Interviewer: The target is a STAS domain-containing protein from an unclassified Streptomyces.

Target sequence: MANDETAPPPIPVIRPSGDLDLHTISPFAAELQQLCTQHSAVIVDLAGVTFGDSMFLNQIIAAEKLTDLRLINIPEVIDRVFALTTMYDILTIYPTLQAARNNPPRSGDMG

Starting nanobody, numbered sequentially: DVQLQASGGGSVQAGGSLRLSCVASQNLPSNTAMGWYRQVPGSQRERVALITKRDTVYAGSVEGRFTISRDNAKNSIYLQMNNLKPEDSAVYYCRANYGGSYWGQGTQVTVSS

Here is the predicted structure of the unmutated complex.
């Protein structure tokens, strides 16, 4: 179990697509929950998302409580939802995948 | 770490104007969500204005009177506050969402009736 000098494993990325609502959310929710319980950080790439309602927001909020959740590629429809709610106050947004992977913050010092 | 420095507060009579500035210690990408928040003693901080890559959003109590703007060349955001009211009196803080939540120190705004 020696965590010697090898690079840490890459932070997993989940890439949902299409509409994320009551009827379509379950596969994304299941995969996201699994990743969040297995990893100390998870990247959500939202580039392919065309719609998100309260079901989507609830999944993102739950994941943010479980892990260091990092969001990239916020499409215009989701940006509007985030701007009109408290999501930008809660969520951590990175400008690129590279930034999200290469700079794990010390945020969440559990001190 | 990003450091933010807020300034521009002061005292004005109701109906007056002030312009707040917030300067970041380093270049932030243009898609960084940044905002202005205010707090009166005994209350929680409330968001007054938000600027994202594509949007600006305002609290209902300030809409039409306050304007947030960004100058990426100066690593700065601004809050133009017009038609100020006594209930706008508060300490104002800027914030950046850039791989974490970074806050400036407050600048006091006092509006006398």
């Amino acid at each position: 179990m020696a965590n010697d000098e090898t690079a840490p494993p890459p932070i997993p990325v989940i890439r949902p697509s299409g509409d994320l609502d009551l009827h379509t959310i379950s596969p994304f929710a299941a995969e996201l929950q699994q990743l969040c319980t297995q990893h100390s950080a998870v990247i959500v790439d939202l580039a392919g998302v065309t719609f998100g309602d309260s079901m989507f927001l609830n999944q993102i909020i739950a994941a943010e409580k479980l892990t260091d959740l990092r969001l990239i590629n916020i499409p215009e429809v989701i940006d509007r939802v985030f701007a009109l709610t408290t999501m930008y106050d809660i969520l951590t947004i990175y400008p690129t995948l590279q930034a999200a992977r290469n700079n794990p913050p010390r945020s969440g010092d559990m001190g | 770490d990003v450091q933010l420095q807020a300034s521009g507060g002061g005292s004005v009579q109701a109906g007056g104007s002030l312009r707040l500035s917030c300067v970041a210690s380093q270049n932030l990408p243009s898609n960084t969500a940044m905002g202005w928040y205010r707090q009166v003693p005994g209350s929680q901080r409330e968001r007054v204005a938000l600027i994202t890559k594509r949007d600006t959003v305002y609290a209902g109590s300030v809409e039409g009177r306050f304007t947030i703007s960004r100058d990426n060349a100066k690593n700065s955001i601004y809050l133009q506050m017009n038609n100020l009211k006594p209930e706008d009196s508060a300490v104002y803080y800027c914030r950046a969402n850039y791989g974490g939540s970074y806050w400036g120190q407050g600048t006091q705004v006092t509006v006398s009736s």

Designer: All structures and binding changes here are computer predictions, not measurements.

Interviewer: What does P29→I do in the nanobody's CDR1?

Designer: It ranks about level with the start. Proline rests against the target's P95, while isoleucine finds no lasting contact, and the binder's D55 now leans on the target's R80. The proline contact seems dispensable, but the starting sequence stays.

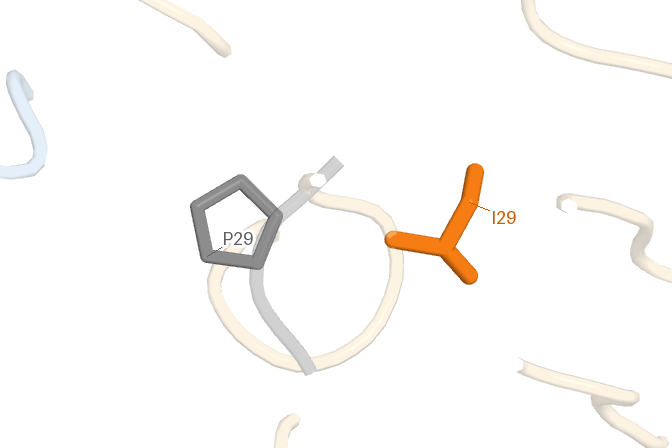
P29→I, with the old binder overlaid on the new pose and no target residue near enough to draw; close-ups show old side chains gray, new ones orange and target residues blue. Throughout, dashed lines are the polar contacts of just the one model drawn; the text counts only contacts that most of the models share.

Interviewer: And L50→Y, in CDR2?

Designer: The mutant is predicted to bind far worse. Leucine fits against the target's A83 and Y88, whereas tyrosine yields no reliable model of the complex. Its larger, polar-tipped ring may not suit that space.

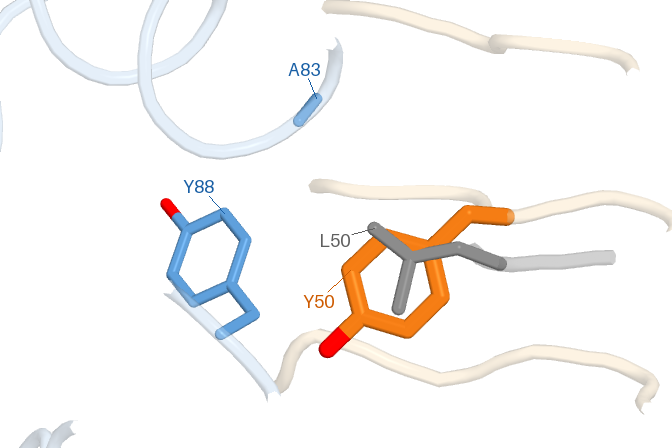
L50→Y beside the target's A83 and Y88.

Interviewer: What about K53→L, in the same loop?

Designer: That ranks higher and becomes the best design so far. Neither side chain holds a steady contact with the target in this comparison, so the contacts don't explain the gain.

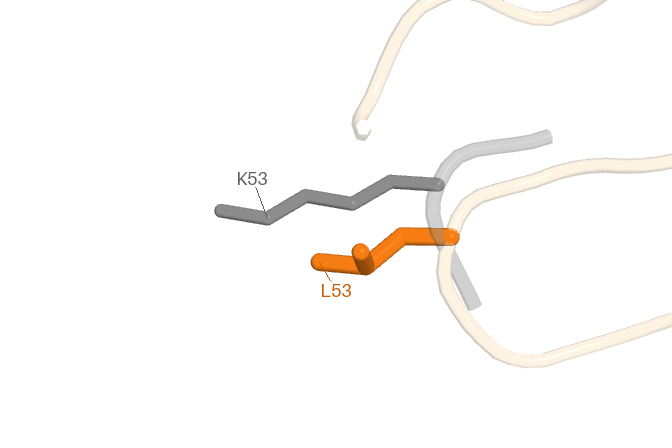
K53→L, with no target residue near enough to draw.

Interviewer: With L53 in place, how does G99→N fare in CDR3?

Designer: It underperforms badly in silico. Glycine's backbone hydrogen-bonds to the target's I93 backbone and to R106. Asparagine keeps the I93 bond and touches the target's Y94, but loses the R106 bond. A short polar side chain may be a poor match for this spot.

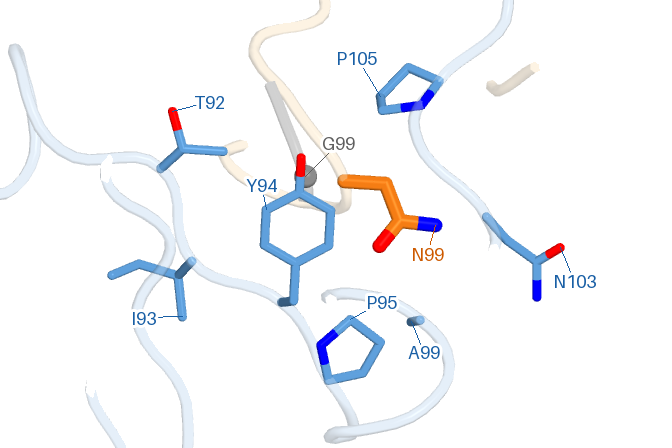
G99→N near the target's I93, Y94 and P95.

Interviewer: And G99→H?

Designer: It is far inferior by the score. No trustworthy binding arrangement emerges, so I can't say what becomes of glycine's backbone bonds. A rigid, polar ring may be hard to accommodate there.

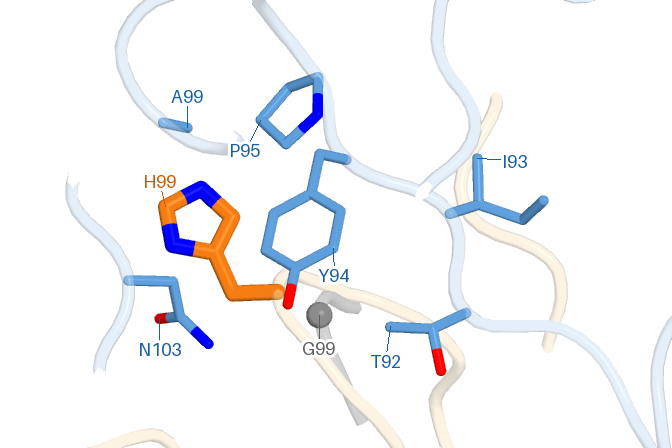
G99→H near the target's I93, Y94 and P95.

Interviewer: What happens with A33→V in CDR1?

Designer: It is predicted to bind better, and joins L53 in the best design so far. Both alanine and valine sit against the target's Y88. Valine's extra methyl groups probably cover the aromatic ring more fully.

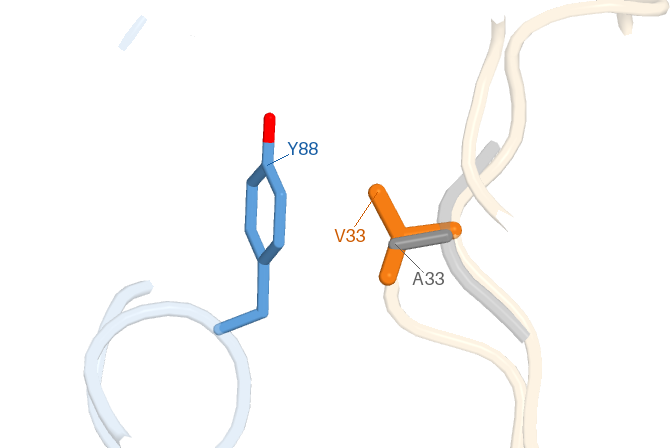
A33→V beside the target's Y88.

Interviewer: How does L50→Y do on this new background?

Designer: It ranks much lower. This time the complex can be modelled: tyrosine touches the target's Y88, as leucine does, and adds a hydrogen bond to the A83 backbone. However, the binder's R47 loses its bond to the target's T85 backbone. The ring may be disturbing its neighbors, so leucine stays.

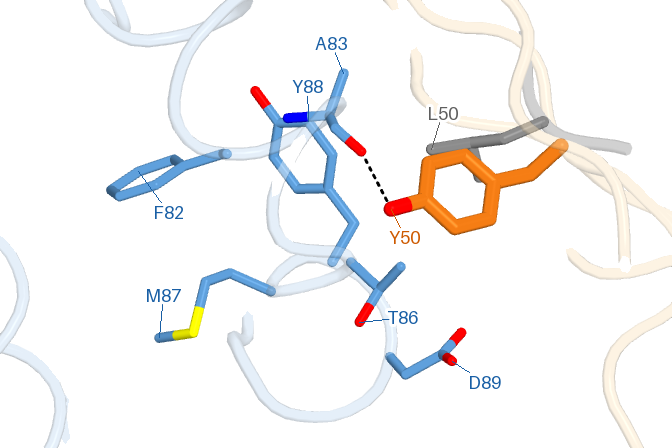
L50→Y among the target's A83, Y88 and nearby residues.

Interviewer: What comes of T52→G in CDR2?

Designer: Predicted binding is far worse. Threonine hydrogen-bonds to the target's D79 and nestles against A83 and Y88, while glycine only grazes D79 and Y88. The binder's R95 gains a bond to the target's D89 backbone, but that apparently can't replace a side chain doing both polar and nonpolar work.

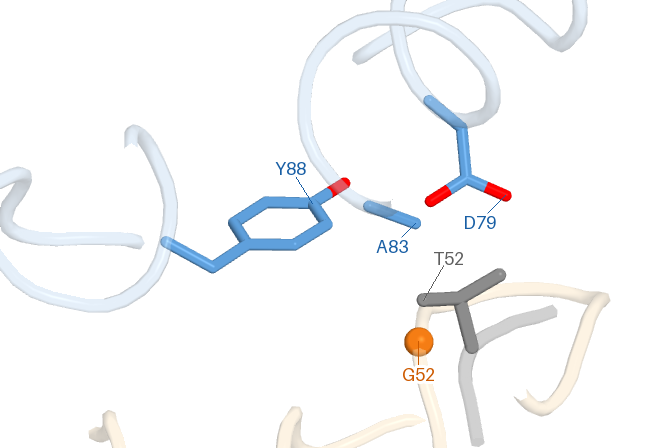
T52→G with the target's D79, A83 and Y88.

Interviewer: And N97→K in CDR3?

Designer: This mutant is markedly inferior by the score. Asparagine hydrogen-bonds to the target's backbone at Y88, L91 and I93, and lies against I93. Lysine keeps the Y88 and L91 bonds but leans on Y88 and lets go of I93. The binder's P29 and N31 gain contact with the target's P95, while its R47 loses a salt bridge to D89. A compact amide, able to both donate and accept hydrogen bonds, seems better suited to exposed backbone.

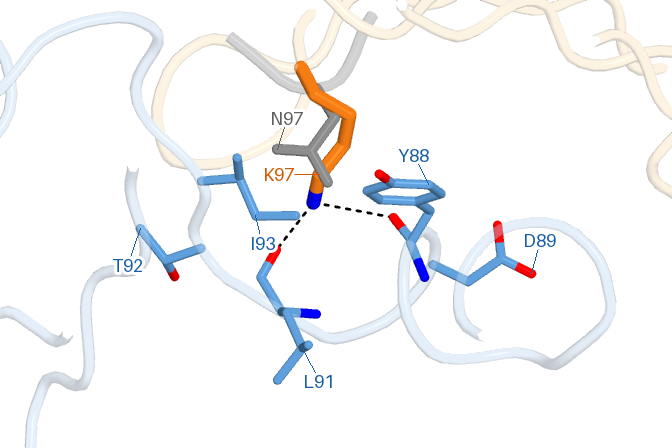
N97→K with the target's Y88, D89, L91 and I93.

Interviewer: What does R95→D do, also in CDR3?

Designer: It ranks far lower. Arginine forms a salt bridge with the target's D89 and a hydrogen bond to the Y88 backbone. With aspartate, there is no dependable model of the complex. Reversing the charge would remove the bridge and probably repel D89.

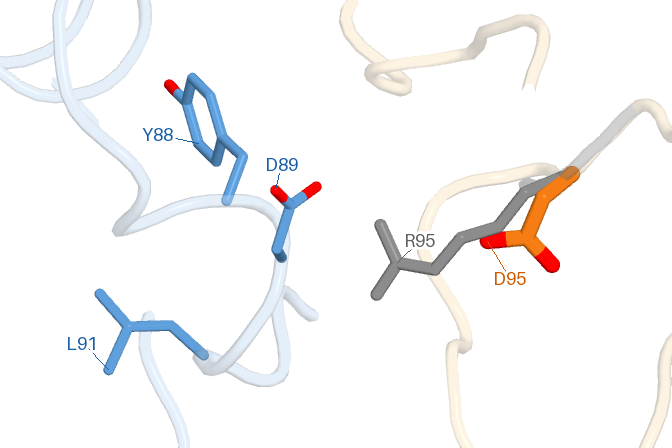
R95→D overlaid on the earlier design's pose, with the target's Y88, D89 and L91.

Interviewer: Back in CDR1, what about V33→F?

Designer: It underperforms by a wide margin in silico. Valine's contact with the target's Y88 gives way to an uncertain placement of the whole binder. I infer that there is room for a little more than alanine here, but not for a phenyl ring.

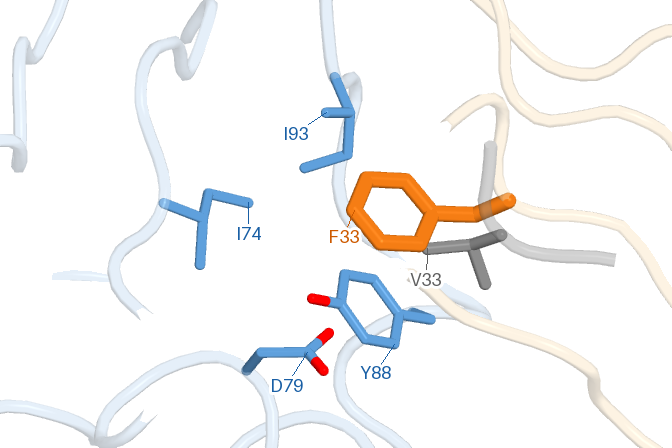
V33→F with the target's Y88, I74, D79 and I93.

Interviewer: How does G99→M fare?

Designer: It is superior by the score, so the best design so far now carries V33, L53 and M99. Methionine preserves glycine's backbone bond to the target's I93 and reaches across Y94, P95, A99 and N103. A flexible, nonpolar chain may settle onto that patch in a way asparagine and histidine cannot, though those were tried before V33 was added.

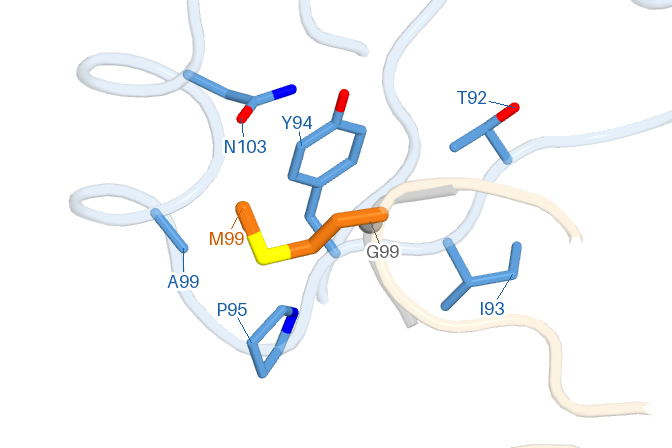
G99→M with the target's I93, Y94, P95, A99 and N103.

Interviewer: And D55→W in CDR2?

Designer: Predicted binding is essentially unchanged. Aspartate's salt bridge to the target's R80 is exchanged for tryptophan lying against D79 and R80. The two kinds of contact may roughly balance, and D55 stays.

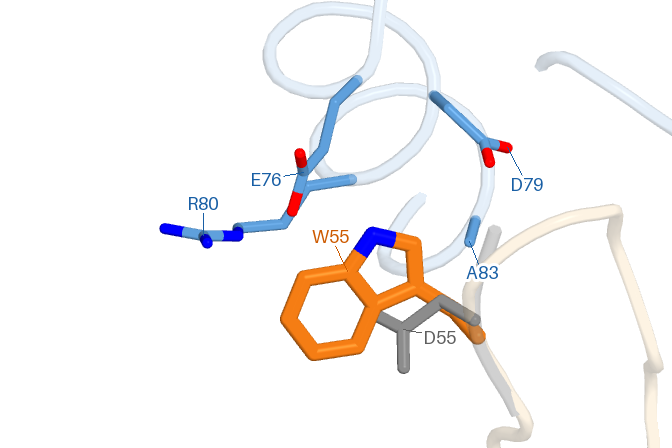
D55→W near the target's D79 and R80.

Interviewer: What does L53→Q do?

Designer: It ranks about the same, so leucine is retained. In the best design so far, L53 now touches the target's I74, and its backbone hydrogen-bonds to D79. Glutamine holds neither contact steadily, which suggests they contribute little.

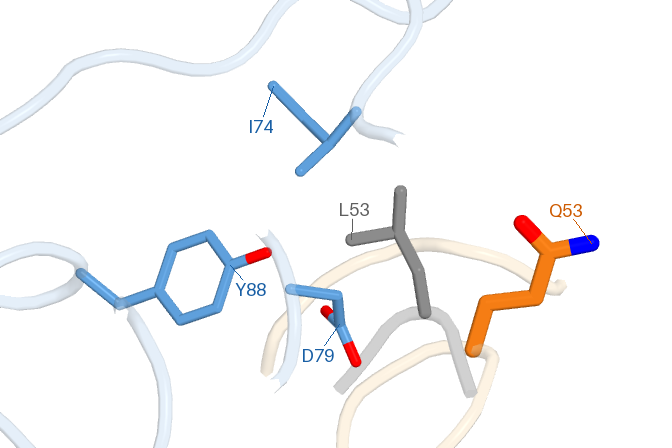
L53→Q near the target's I74, D79 and Y88.

Interviewer: What about N97→Q?

Designer: That is predicted to bind worse. Glutamine keeps the bonds to the target's L91 and I93 backbone and touches T92 as well as I93, but loses the Y88 bond. As with lysine, a longer side chain seems unable to reproduce asparagine's geometry.

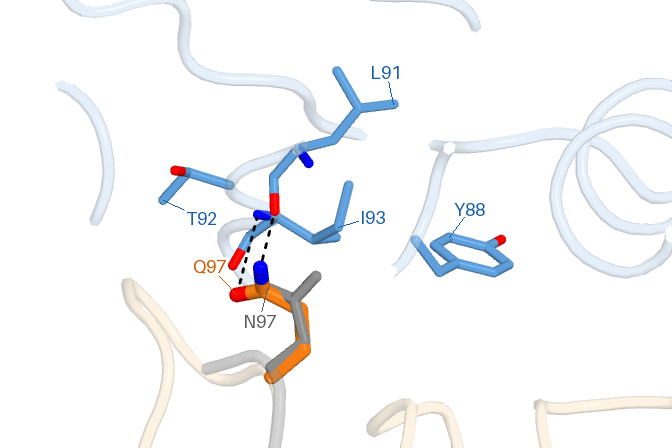
N97→Q with the target's Y88, L91, T92 and I93.

Interviewer: And L53→H?

Designer: It is comparable by the score and isn't kept. Histidine gives up leucine's contacts with the target's I74 and D79, while the binder's V57 picks up the target's L84. Since leucine, glutamine and histidine perform alike, the earlier gain may owe more to removing lysine than to adding leucine.

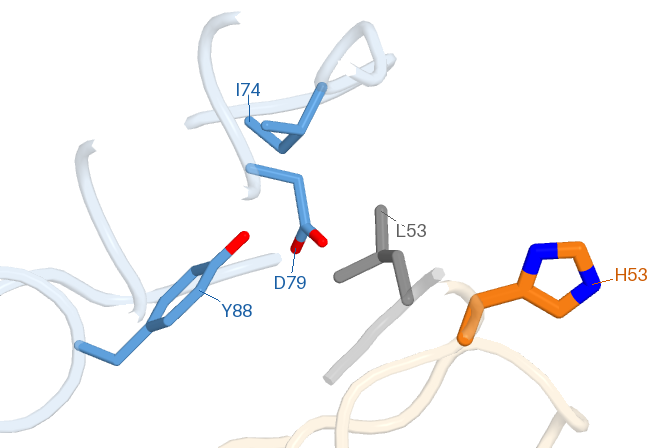
L53→H near the target's I74, D79 and Y88.

Interviewer: Which design is best overall?

Designer: The one with A33→V + K53→L + G99→M. It is predicted to bind far better than the start, and its interface is modelled with confidence.

Final sequence: DVQLQASGGGSVQAGGSLRLSCVASQNLPSNTVMGWYRQVPGSQRERVALITLRDTVYAGSVEGRFTISRDNAKNSIYLQMNNLKPEDSAVYYCRANYMGSYWGQGTQVTVSS

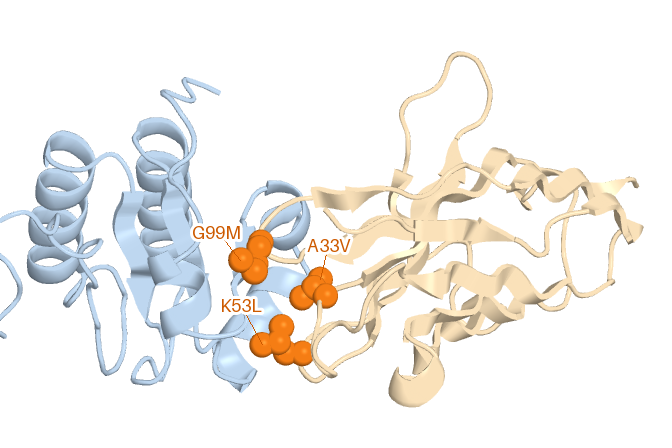
The final complex, with the target pale blue, the binder pale orange and the substituted side chains as orange spheres.

Interviewer: So what does this target want from a binder?

Designer: The predictions favor modestly sized side chains around the target's Y88: the binder's V33, L50 and T52, with threonine also bonding to the target's D79. They favor a positive R95 facing the target's D89, which the framework's Y37 also hydrogen-bonds, although Y37 is untested. Along the target's backbone from Y88 to I93, they prefer the short amide of N97. Beside it, flexible, nonpolar M99 pairs its backbone with the target's I93 and covers the patch around Y94 and P95.

Binder positions 29 and 55 tolerate the substitutions tried, and 53 accepts several alternatives to lysine. The predictions argue against aromatic rings at 33 and 50, glycine at 52, negative charge at 95, longer side chains at 97, and asparagine or histidine at 99.